# Design review: a minibinder against an XkdN-like protein

The target is an XkdN-like protein from Apilactobacillus.

Target sequence: MAEEQLNTNDEQQEELSTEPVSLDLFLKDNVDTQLDKKAIKIKGIKAPFVIQTISSKRFKEIQNDATTTSFNRKTGMKSQSVNQSKLTDLMMIEGIIQPDLNNAQLQESWGRVADPIGLLQDMVVRSGDYANLGTEITNLSGISTNDASEVDQVKK

Starting binder: SIPEKIIRALKRKLKKLEKGGAGKVEIENFLKDLNQYYELYKKNPKLFKEFISLFREANKLLKEVEAQ

In silico complex, binder last:
Amino acid sequence: MAEEQLNTNDEQQEELSTEPVSLDLFLKDNVDTQLDKKAIKIKGIKAPFVIQTISSKRFKEIQNDATTTSFNRKTGMKSQSVNQSKLTDLMMIEGIIQPDLNNAQLQESWGRVADPIGLLQDMVVRSGDYANLGTEITNLSGISTNDASEVDQVKK
Amino acid sequence: SIPEKIIRALKRKLKKLEKGGAGKVEIENFLKDLNQYYELYKKNPKLFKEFISLFREANKLLKEVEAQ
């Protein structure tokens, strides 16, 4: 029993081939692009939060939103910096599909208007639970260690 | 009134987005927020034109940002 389970797991972890294959395997009809969902329990809330994968296209748009371009007048050069707080906020808003953070009745019950992040911060009172949502979204989305590290700074 | 307080808050949010250089995702999210209030203001003819103006301004901002 344990030997068969170990062999199965090892086979599933076998190295991928680098040999050329048909382009047909990459055509849209032959690729599964369905995004994943996961339920997350938050203390004090009877229903689970549901998070969803942030697609690579959407993540790039979120990164662009959080990126500030500045101009150095002495050198005439542009520089870019990422606002990590805004990046995290936008990822949370995008990744959480239940509850609907944009719902007006929900926001109003918490005293908020057009403030999905404020709503989220009010609902998820424990900082560890808040940070875990961010970590779970990045993990579900397959975001790199560097990007996940930046999102993980919210865990505090 | 509550509808008047809400629309003032929405106008403040749009002003902040404009002055803060908000990107596509932020503006799209604000449009989602605005959409939640459509039925409220549809029933409030005093404020409906003002609400539609907000929707129009937010969409204009989105198009401007997308053209960059």
């Amino acid at each position: 029993m344990a030997e068969e389970q170990l062999n199965t797991n090892d086979e599933q972890q076998e190295e991928l081939s680098t040999e050329p294959v048909s382009l047909d395997l990459f055509l849209k009809d032959n690729v599964d692009t369905q995004l994943d969902k996961k339920a997350i329990k938050i203390k004090g809330i009877k229903a689970p939060f549901v998070i969803q994968t942030i697609s690579s296209k959407r993540f790039k748009e979120i990164q662009n939103d959080a990126t500030t371009t500045s101009f150095n007048r002495k050198t005439g050069m542009k520089s870019q910096s990422v606002n990590q707080s805004k990046l995290t906020d936008l990822m949370m808003i995008e990744g959480i599909i239940q509850p609907d953070l944009n719902n007006a009745q929900l926001q109003e019950s918490w005293g908020r208007v057009a403030d999905p992040i404020g709503l989220l911060q009010d609902m998820v009172v424990r900082s560890g639970d808040y940070a875990n949502l961010g970590t779970e979204i990045t993990n579900l989305s397959g975001i790199s260690t560097n990007d996940a590290s930046e999102v993980d700074q919210v865990k505090k | 009134s509550i509808p008047e307080k809400i629309i003032r808050a929405l106008k403040r949010k749009l002003k902040k987005l404009e002055k803060g250089g908000a990107g596509k995702v932020e503006i799209e999210n604000f449009l989602k927020d605005l959409n939640q209030y459509y039925e409220l203001y549809k029933k409030n003819p005093k404020l409906f034109k003002e609400f539609i103006s907000l929707f129009r301004e937010a969409n204009k901002l989105l198009k401007e940002v997308e053209a960059q």

All structures and changes in binding described here come from computation, not experiment.

## Round 1: V25→L + F30→W

The starting binder is the first baseline. On its second helix, V25 sits against target R58, E61, I62 and D65, and F30 rests on target A114. The modelled interface deteriorates sharply. L25 no longer packs against R58, W30 only grazes A114, and binder K24 loses its salt bridge to target E61. The larger side chains may fit poorly, though their effects cannot be separated.

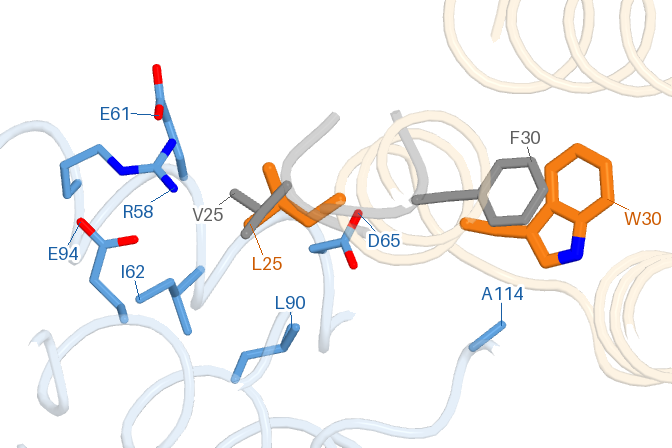
V25→L + F30→W, with old side chains in gray, new ones in orange, and target residues including R58, E61, I62 and A114 in blue. Throughout, dashed lines are the polar contacts of just the one model drawn; only those that persist from model to model count as bonds in the text.

## Round 2: K13→R + E26→I

Binder K13, on the first helix, hydrogen-bonds to the backbone of target A114. Binder E26, on the second, forms a salt bridge with target K86, touches L90 and bonds through its backbone to D65. Predicted binding is greatly reduced. The variant cannot be placed reliably on the target; losing the charge pair is one possible cause.

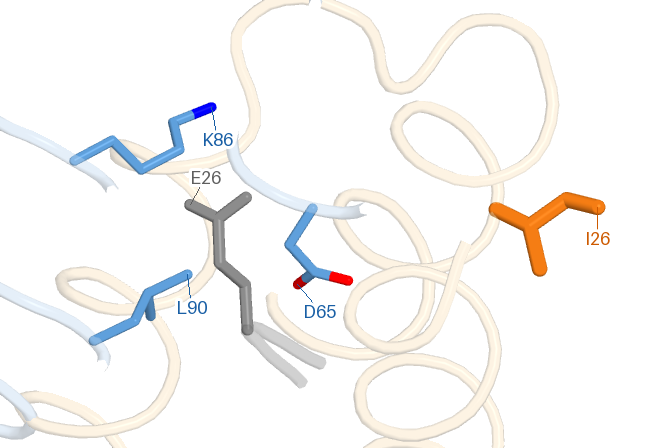
E26→I, overlaid on the baseline pose beside target D65, K86 and L90.

## Round 3: E26→M + E28→K

Both mutations replace second-helix glutamates that pair with basic target residues, E26 with K86 and E28 with R58. The design ranks far worse. M26 retains the packing and backbone bond but cannot form a salt bridge, while K28 finds no lasting partner. This suggests that the patch needs complementary charge as well as shape.

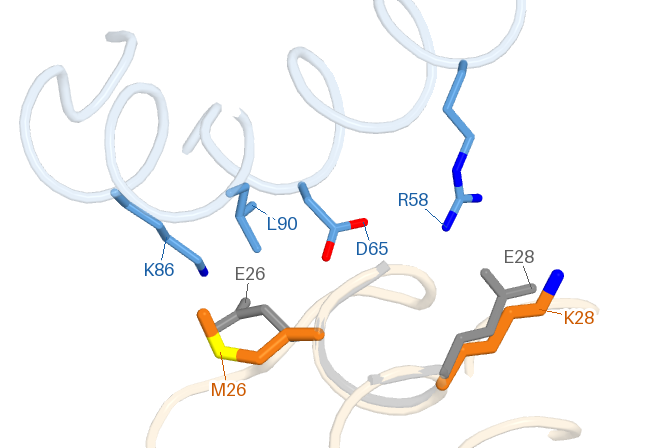
E26→M + E28→K near target R58, D65, K86 and L90.

## Round 4: N29→L + F30→A

In the binder's second helix, N29 hydrogen-bonds to target N102 and F30 covers target A114. Computed binding goes down. L29 reaches target I93 in place of the polar bond, and A30 falls out of contact. Binder L10 also leaves target V113, and binder Y37 loses its bond to target E108. The new hydrophobic contact apparently cannot repay these losses.

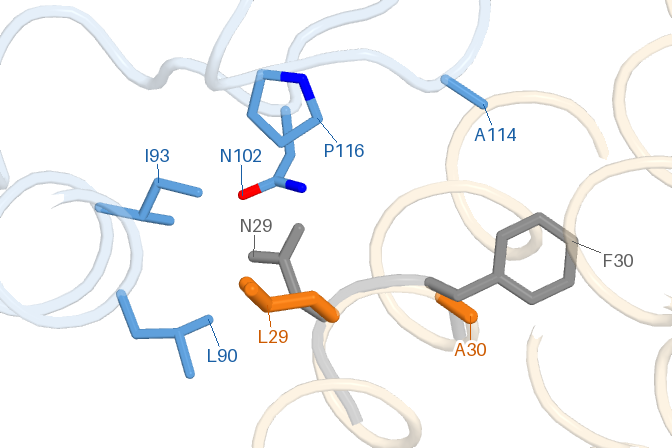
N29→L + F30→A with target I93, N102 and A114.

## Round 5: V25→Q + N29→Q

Glutamine replaces both binder V25, which nestles between target R58 and D65, and binder N29, the partner of target N102. Predicted binding is much reduced, and no dependable pose emerges. A long polar side chain may suit the valine's site poorly, but there are no contacts to confirm this.

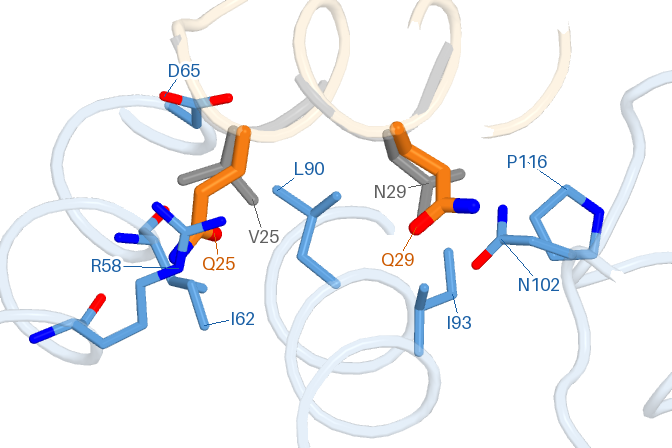
V25→Q + N29→Q, superimposed on the baseline pose near target R58, I62, D65 and N102.

## Round 6: E26→P

Binder E26 engages target K86 with its side chain and target D65 with its backbone. With proline there, the design ranks far worse and its placement is uncertain. Proline has neither a negative charge nor a backbone amide hydrogen, so it could disrupt both interactions.

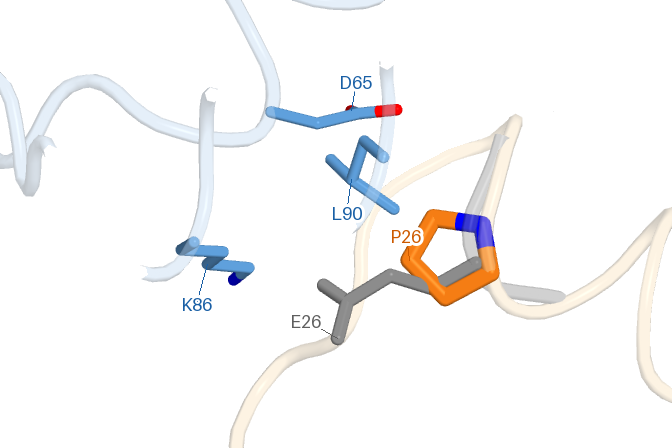
E26→P beside target D65, K86 and L90.

## Round 7: D33→Q + Y37→I

Further along the binder's second helix, D33 hydrogen-bonds to target N102 and Q107 and touches A114. Binder Y37 lies on target A104 and bonds to E108. Predicted binding is essentially unchanged, and the baseline stays.

Q33 keeps the N102 bond and adds packing on target P116, while I37 still touches A104. Their bonds to Q107 and E108 disappear, as do those of binder N29 and Q36. However, binder Y41 now bonds to E108 and binder L40 meets A104, which may compensate.

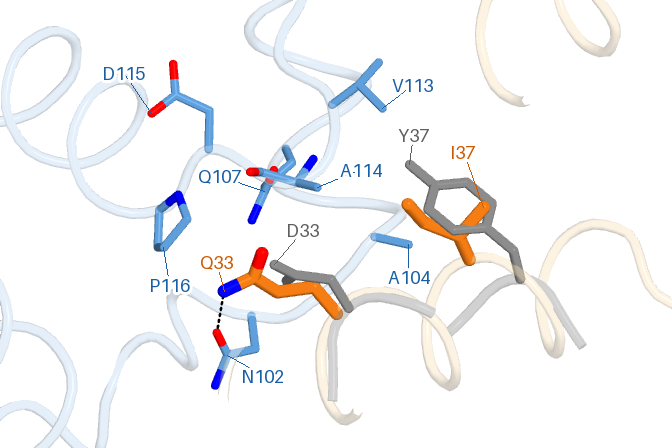
D33→Q + Y37→I among target N102, A104, Q107, A114 and P116.

## Round 8: L10→I + E26→K

Binder L10, in the first helix, leans on target V113, and binder E26 pairs with target K86. Computed binding goes down steeply. I10 scarcely reaches V113, K26 retains only the backbone bond to target D65, and binder Q36 and Y37 lose hydrogen bonds. Repulsion between K26 and K86 plausibly contributes.

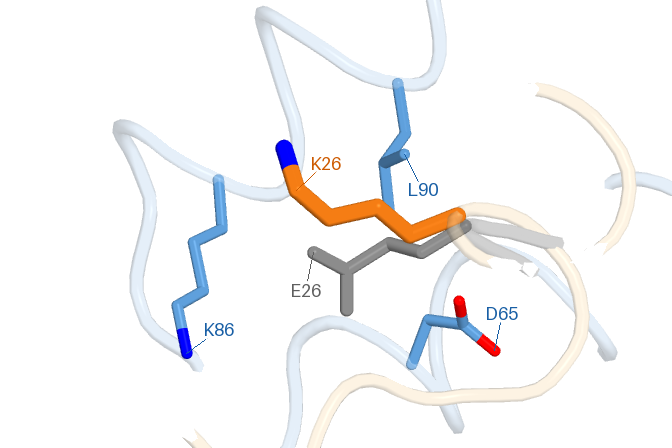
E26→K next to target D65, K86 and L90.

## Round 9: I6→W

Binder I6, on the first helix, only brushes target E108 and V113. With tryptophan, the modelled interface deteriorates. W6 packs against both residues, but binder Y37 loses its hydrogen bond to E108. The bulky ring may disturb its neighbours more than its added contact is worth.

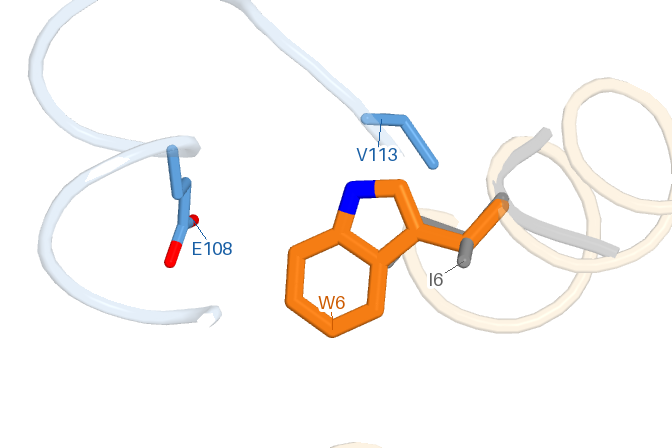
I6→W beside target E108 and V113.

## Round 10: K13→R + Y37→L

Binder K13 bonds to the backbone of target A114, while binder Y37 contacts target A104 and E108. The pair of mutations ranks far worse and yields no trustworthy pose. Since Y37 was replaced without net cost in round 7, suspicion falls on the arginine, but neither mutation is tested alone.

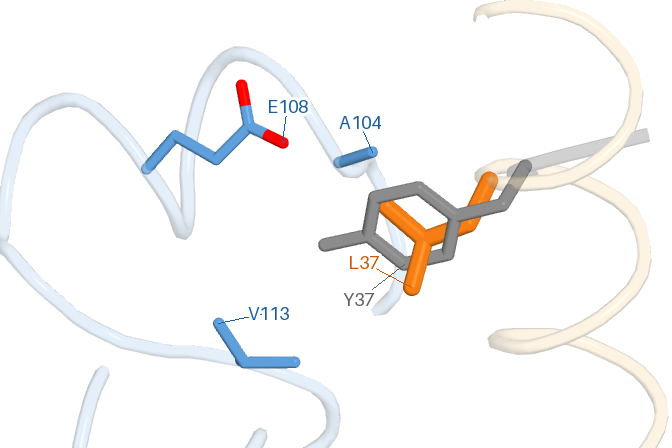
Y37→L, placed on the baseline pose near target A104, E108 and V113.

## Round 11: N29→S + Q36→S

Binder N29 bonds to target N102. On the same helix, Q36 lies across target N102, N103 and A104 and bonds to the A104 backbone. Predicted binding is improved, and both serines enter the baseline.

S29 bonds to N102 through its backbone as well as its side chain. S36 gives up packing on N102 but keeps the other contacts. Short polar side chains may let the helix settle more comfortably here, although the gain cannot be assigned to either alone.

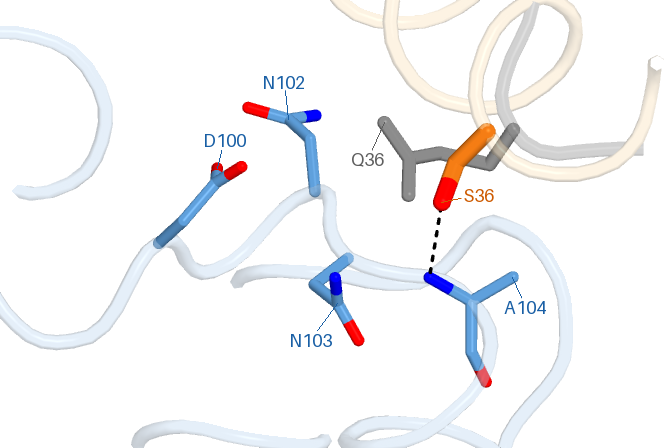
Q36→S with target D100, N102, N103 and A104.

## Round 12: K13→S

Binder K13 reaches from the first helix to the backbone of A114, in a target loop. Against the new baseline, computed binding goes down sharply. The pose is unresolved, but serine is probably too short to reach the carbonyl that accepts lysine's hydrogen bond.

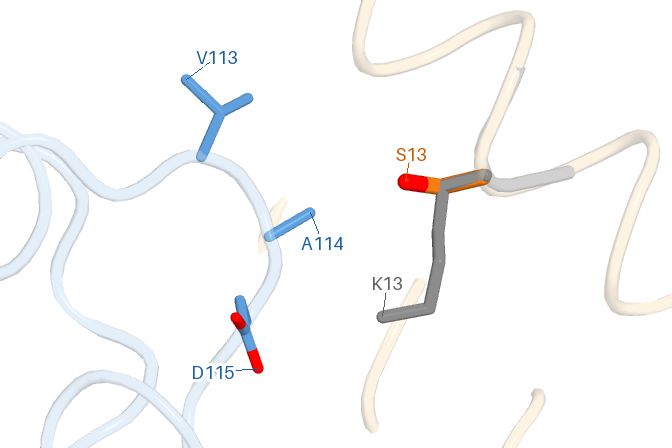
K13→S, overlaid on the baseline pose by target V113, A114 and D115.

## Round 13: Y37→F

Binder Y37 rests on target A104 and E108 and hydrogen-bonds to the latter; phenylalanine removes only its hydroxyl. The design ranks far worse, with no reliable placement. The hydroxyl seems important in this setting. Round 7 shows that it is not always required, perhaps because binder Y41 bonded to E108 there.

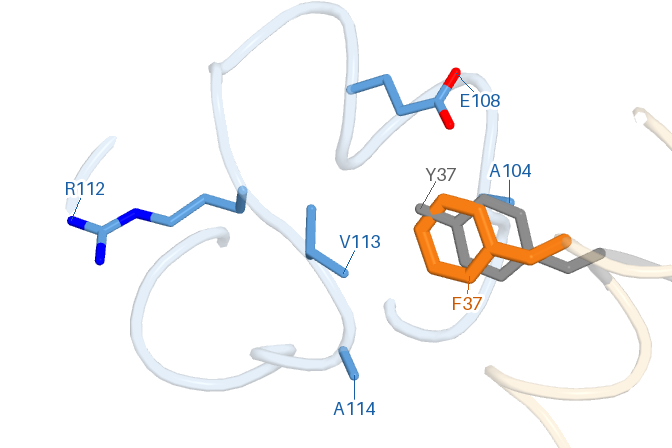
Y37→F, superimposed on the baseline pose near target A104, E108, R112 and V113.

## Round 14: D33→W

Binder D33 bridges target N102 and Q107 with hydrogen bonds and touches A114. Predicted binding is reduced. W33 spreads over target N102, A104, Q107, V113 and A114 but bonds only to Q107. Binder L40 and Y41 gain contacts, whereas A9 and S36 lose packing and S29 loses its backbone bond. The polar network around N102 may matter more than extra coverage.

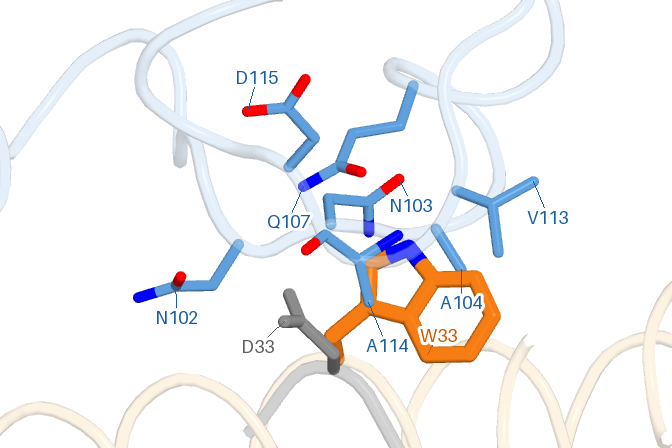
D33→W among target N102, A104, Q107, V113 and A114.

## Round 15: K13→V

Valine replaces the binder lysine that donates a hydrogen bond to target A114. The modelled interface deteriorates severely. V13 makes no persistent contact, and the binder shifts on the target. Together with round 12, this suggests that the lysine's reach and polar tip help hold the pose.

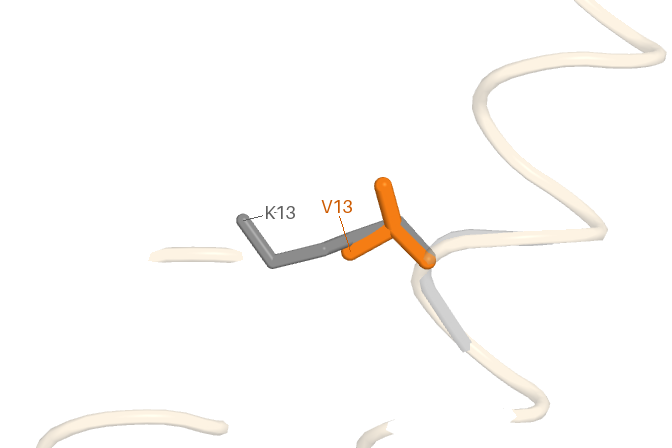
K13→V, with the baseline binder laid onto the new pose and no target residue near enough to draw.

## Round 16: I6→V

Binder I6 lies just within reach of target E108 and V113. Shortening it leaves predicted binding about unchanged, and the mutation is not carried forward. V6 packs against V113, so this position appears to accept a smaller aliphatic residue more readily than tryptophan.

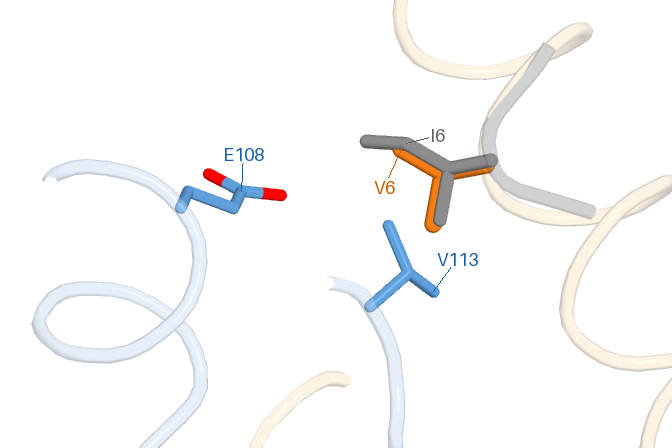
I6→V near target E108 and V113.

## Round 17: L10→K + E26→D

Binder L10 contacts target V113, and binder E26 contacts target D65, K86 and L90. Computed binding goes far down, leaving no credible pose. Lysine brings charge to a hydrophobic contact, while aspartate keeps the negative charge but may fall short of K86. Either could be responsible.

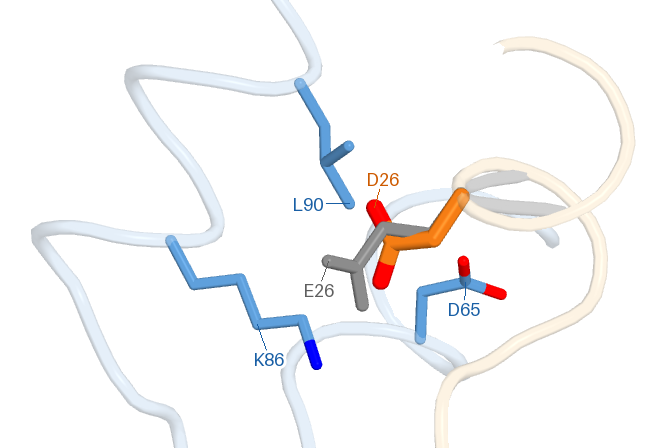
E26→D, set on the baseline pose beside target D65, K86 and L90.

## Round 18: V25→Y + D33→G

Binder V25 fills the site around target I62, and binder D33 bonds to target N102 and Q107. The variant ranks worse. Y25 extends to target L90 and hydrogen-bonds to E94, and binder S36 and Y37 gain bonds too. However, G33 hardly meets N102, binder S29 stops bonding to it, and binder E28 approaches the like-charged target E61. These costs likely outweigh the gains, leaving the value of Y25 alone unknown.

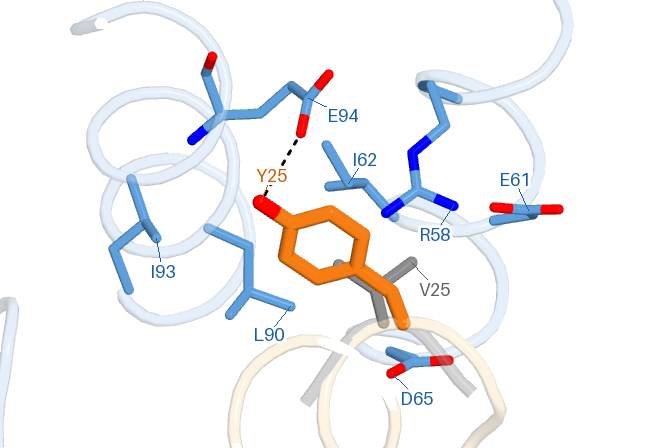
V25→Y surrounded by target R58, E61, I62, L90 and E94.

## Round 19: L47→A

Binder L47 sits on the third helix and has no consistent contact with the target. The modelled interface improves, and the mutation joins the baseline. A47 also stays clear of the target, but binder I6 now packs against target E108, and binder Y37 bonds to target Q107 and the R112 backbone. An adjustment among the binder's helices could explain this, though the contacts do not show how.

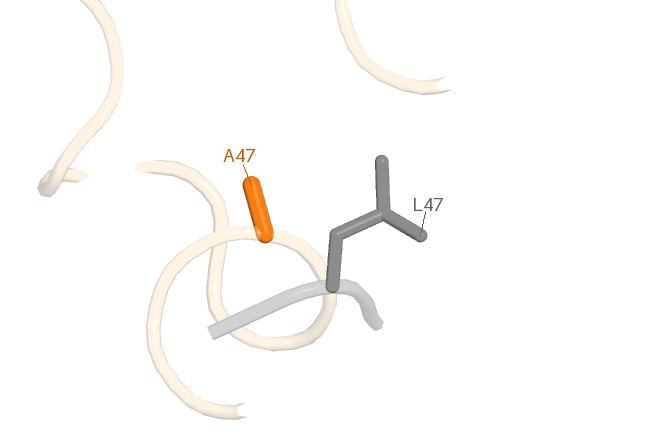
L47→A, with no target residue close enough to be shown.

## The resulting design and what the target favors

The best design carries N29→S + Q36→S + L47→A. It ranks far better than the starting binder, and its interface is predicted with confidence.

Final binder: SIPEKIIRALKRKLKKLEKGGAGKVEIESFLKDLNSYYELYKKNPKAFKEFISLFREANKLLKEVEAQ

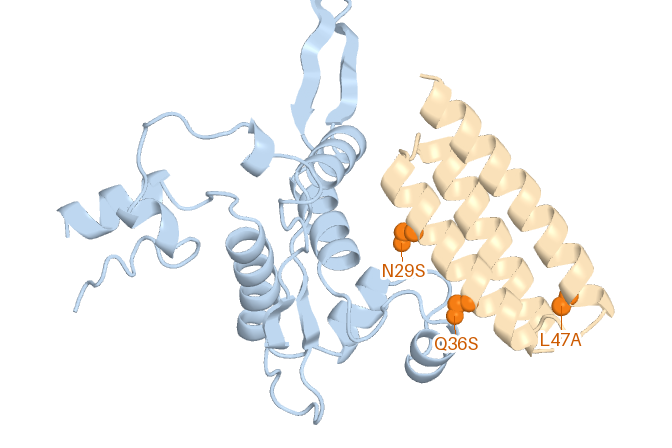
The whole final complex, with the target in pale blue, the binder in pale orange and side chains that differ from the start as orange spheres.

The predictions favor an interface carried by the binder's second helix, beginning with matched charges: binder K24, E26 and E28 pair with target E61, K86 and R58, respectively. Compact V25 packs alongside, and the backbone of binder positions 24 to 26 bonds to target D65. Every variant that replaces E26 ranks far worse, although only proline is tested alone.

Further along, the predictions favor short polar residues, with binder S29, D33 and S36 bonding to target N102, Q107 and the A104 backbone. Binder Y37 is best left with its hydroxyl. In the final model it bonds to target Q107 and R112, while binder Y41 engages target E108 and binder L40 covers target A104.

On the binder's first helix, the favored pattern is modest hydrophobic side chains at 6, 9 and 10 around target V113, plus lysine at 13 to reach the target A114 backbone. Away from the interface, alanine is preferred to leucine at binder position 47.

The predictions argue against giving up the salt bridges, shortening binder K13, or placing tryptophan at binder positions 6 or 33. In these models, added bulk does not pay when it comes at the cost of existing polar contacts.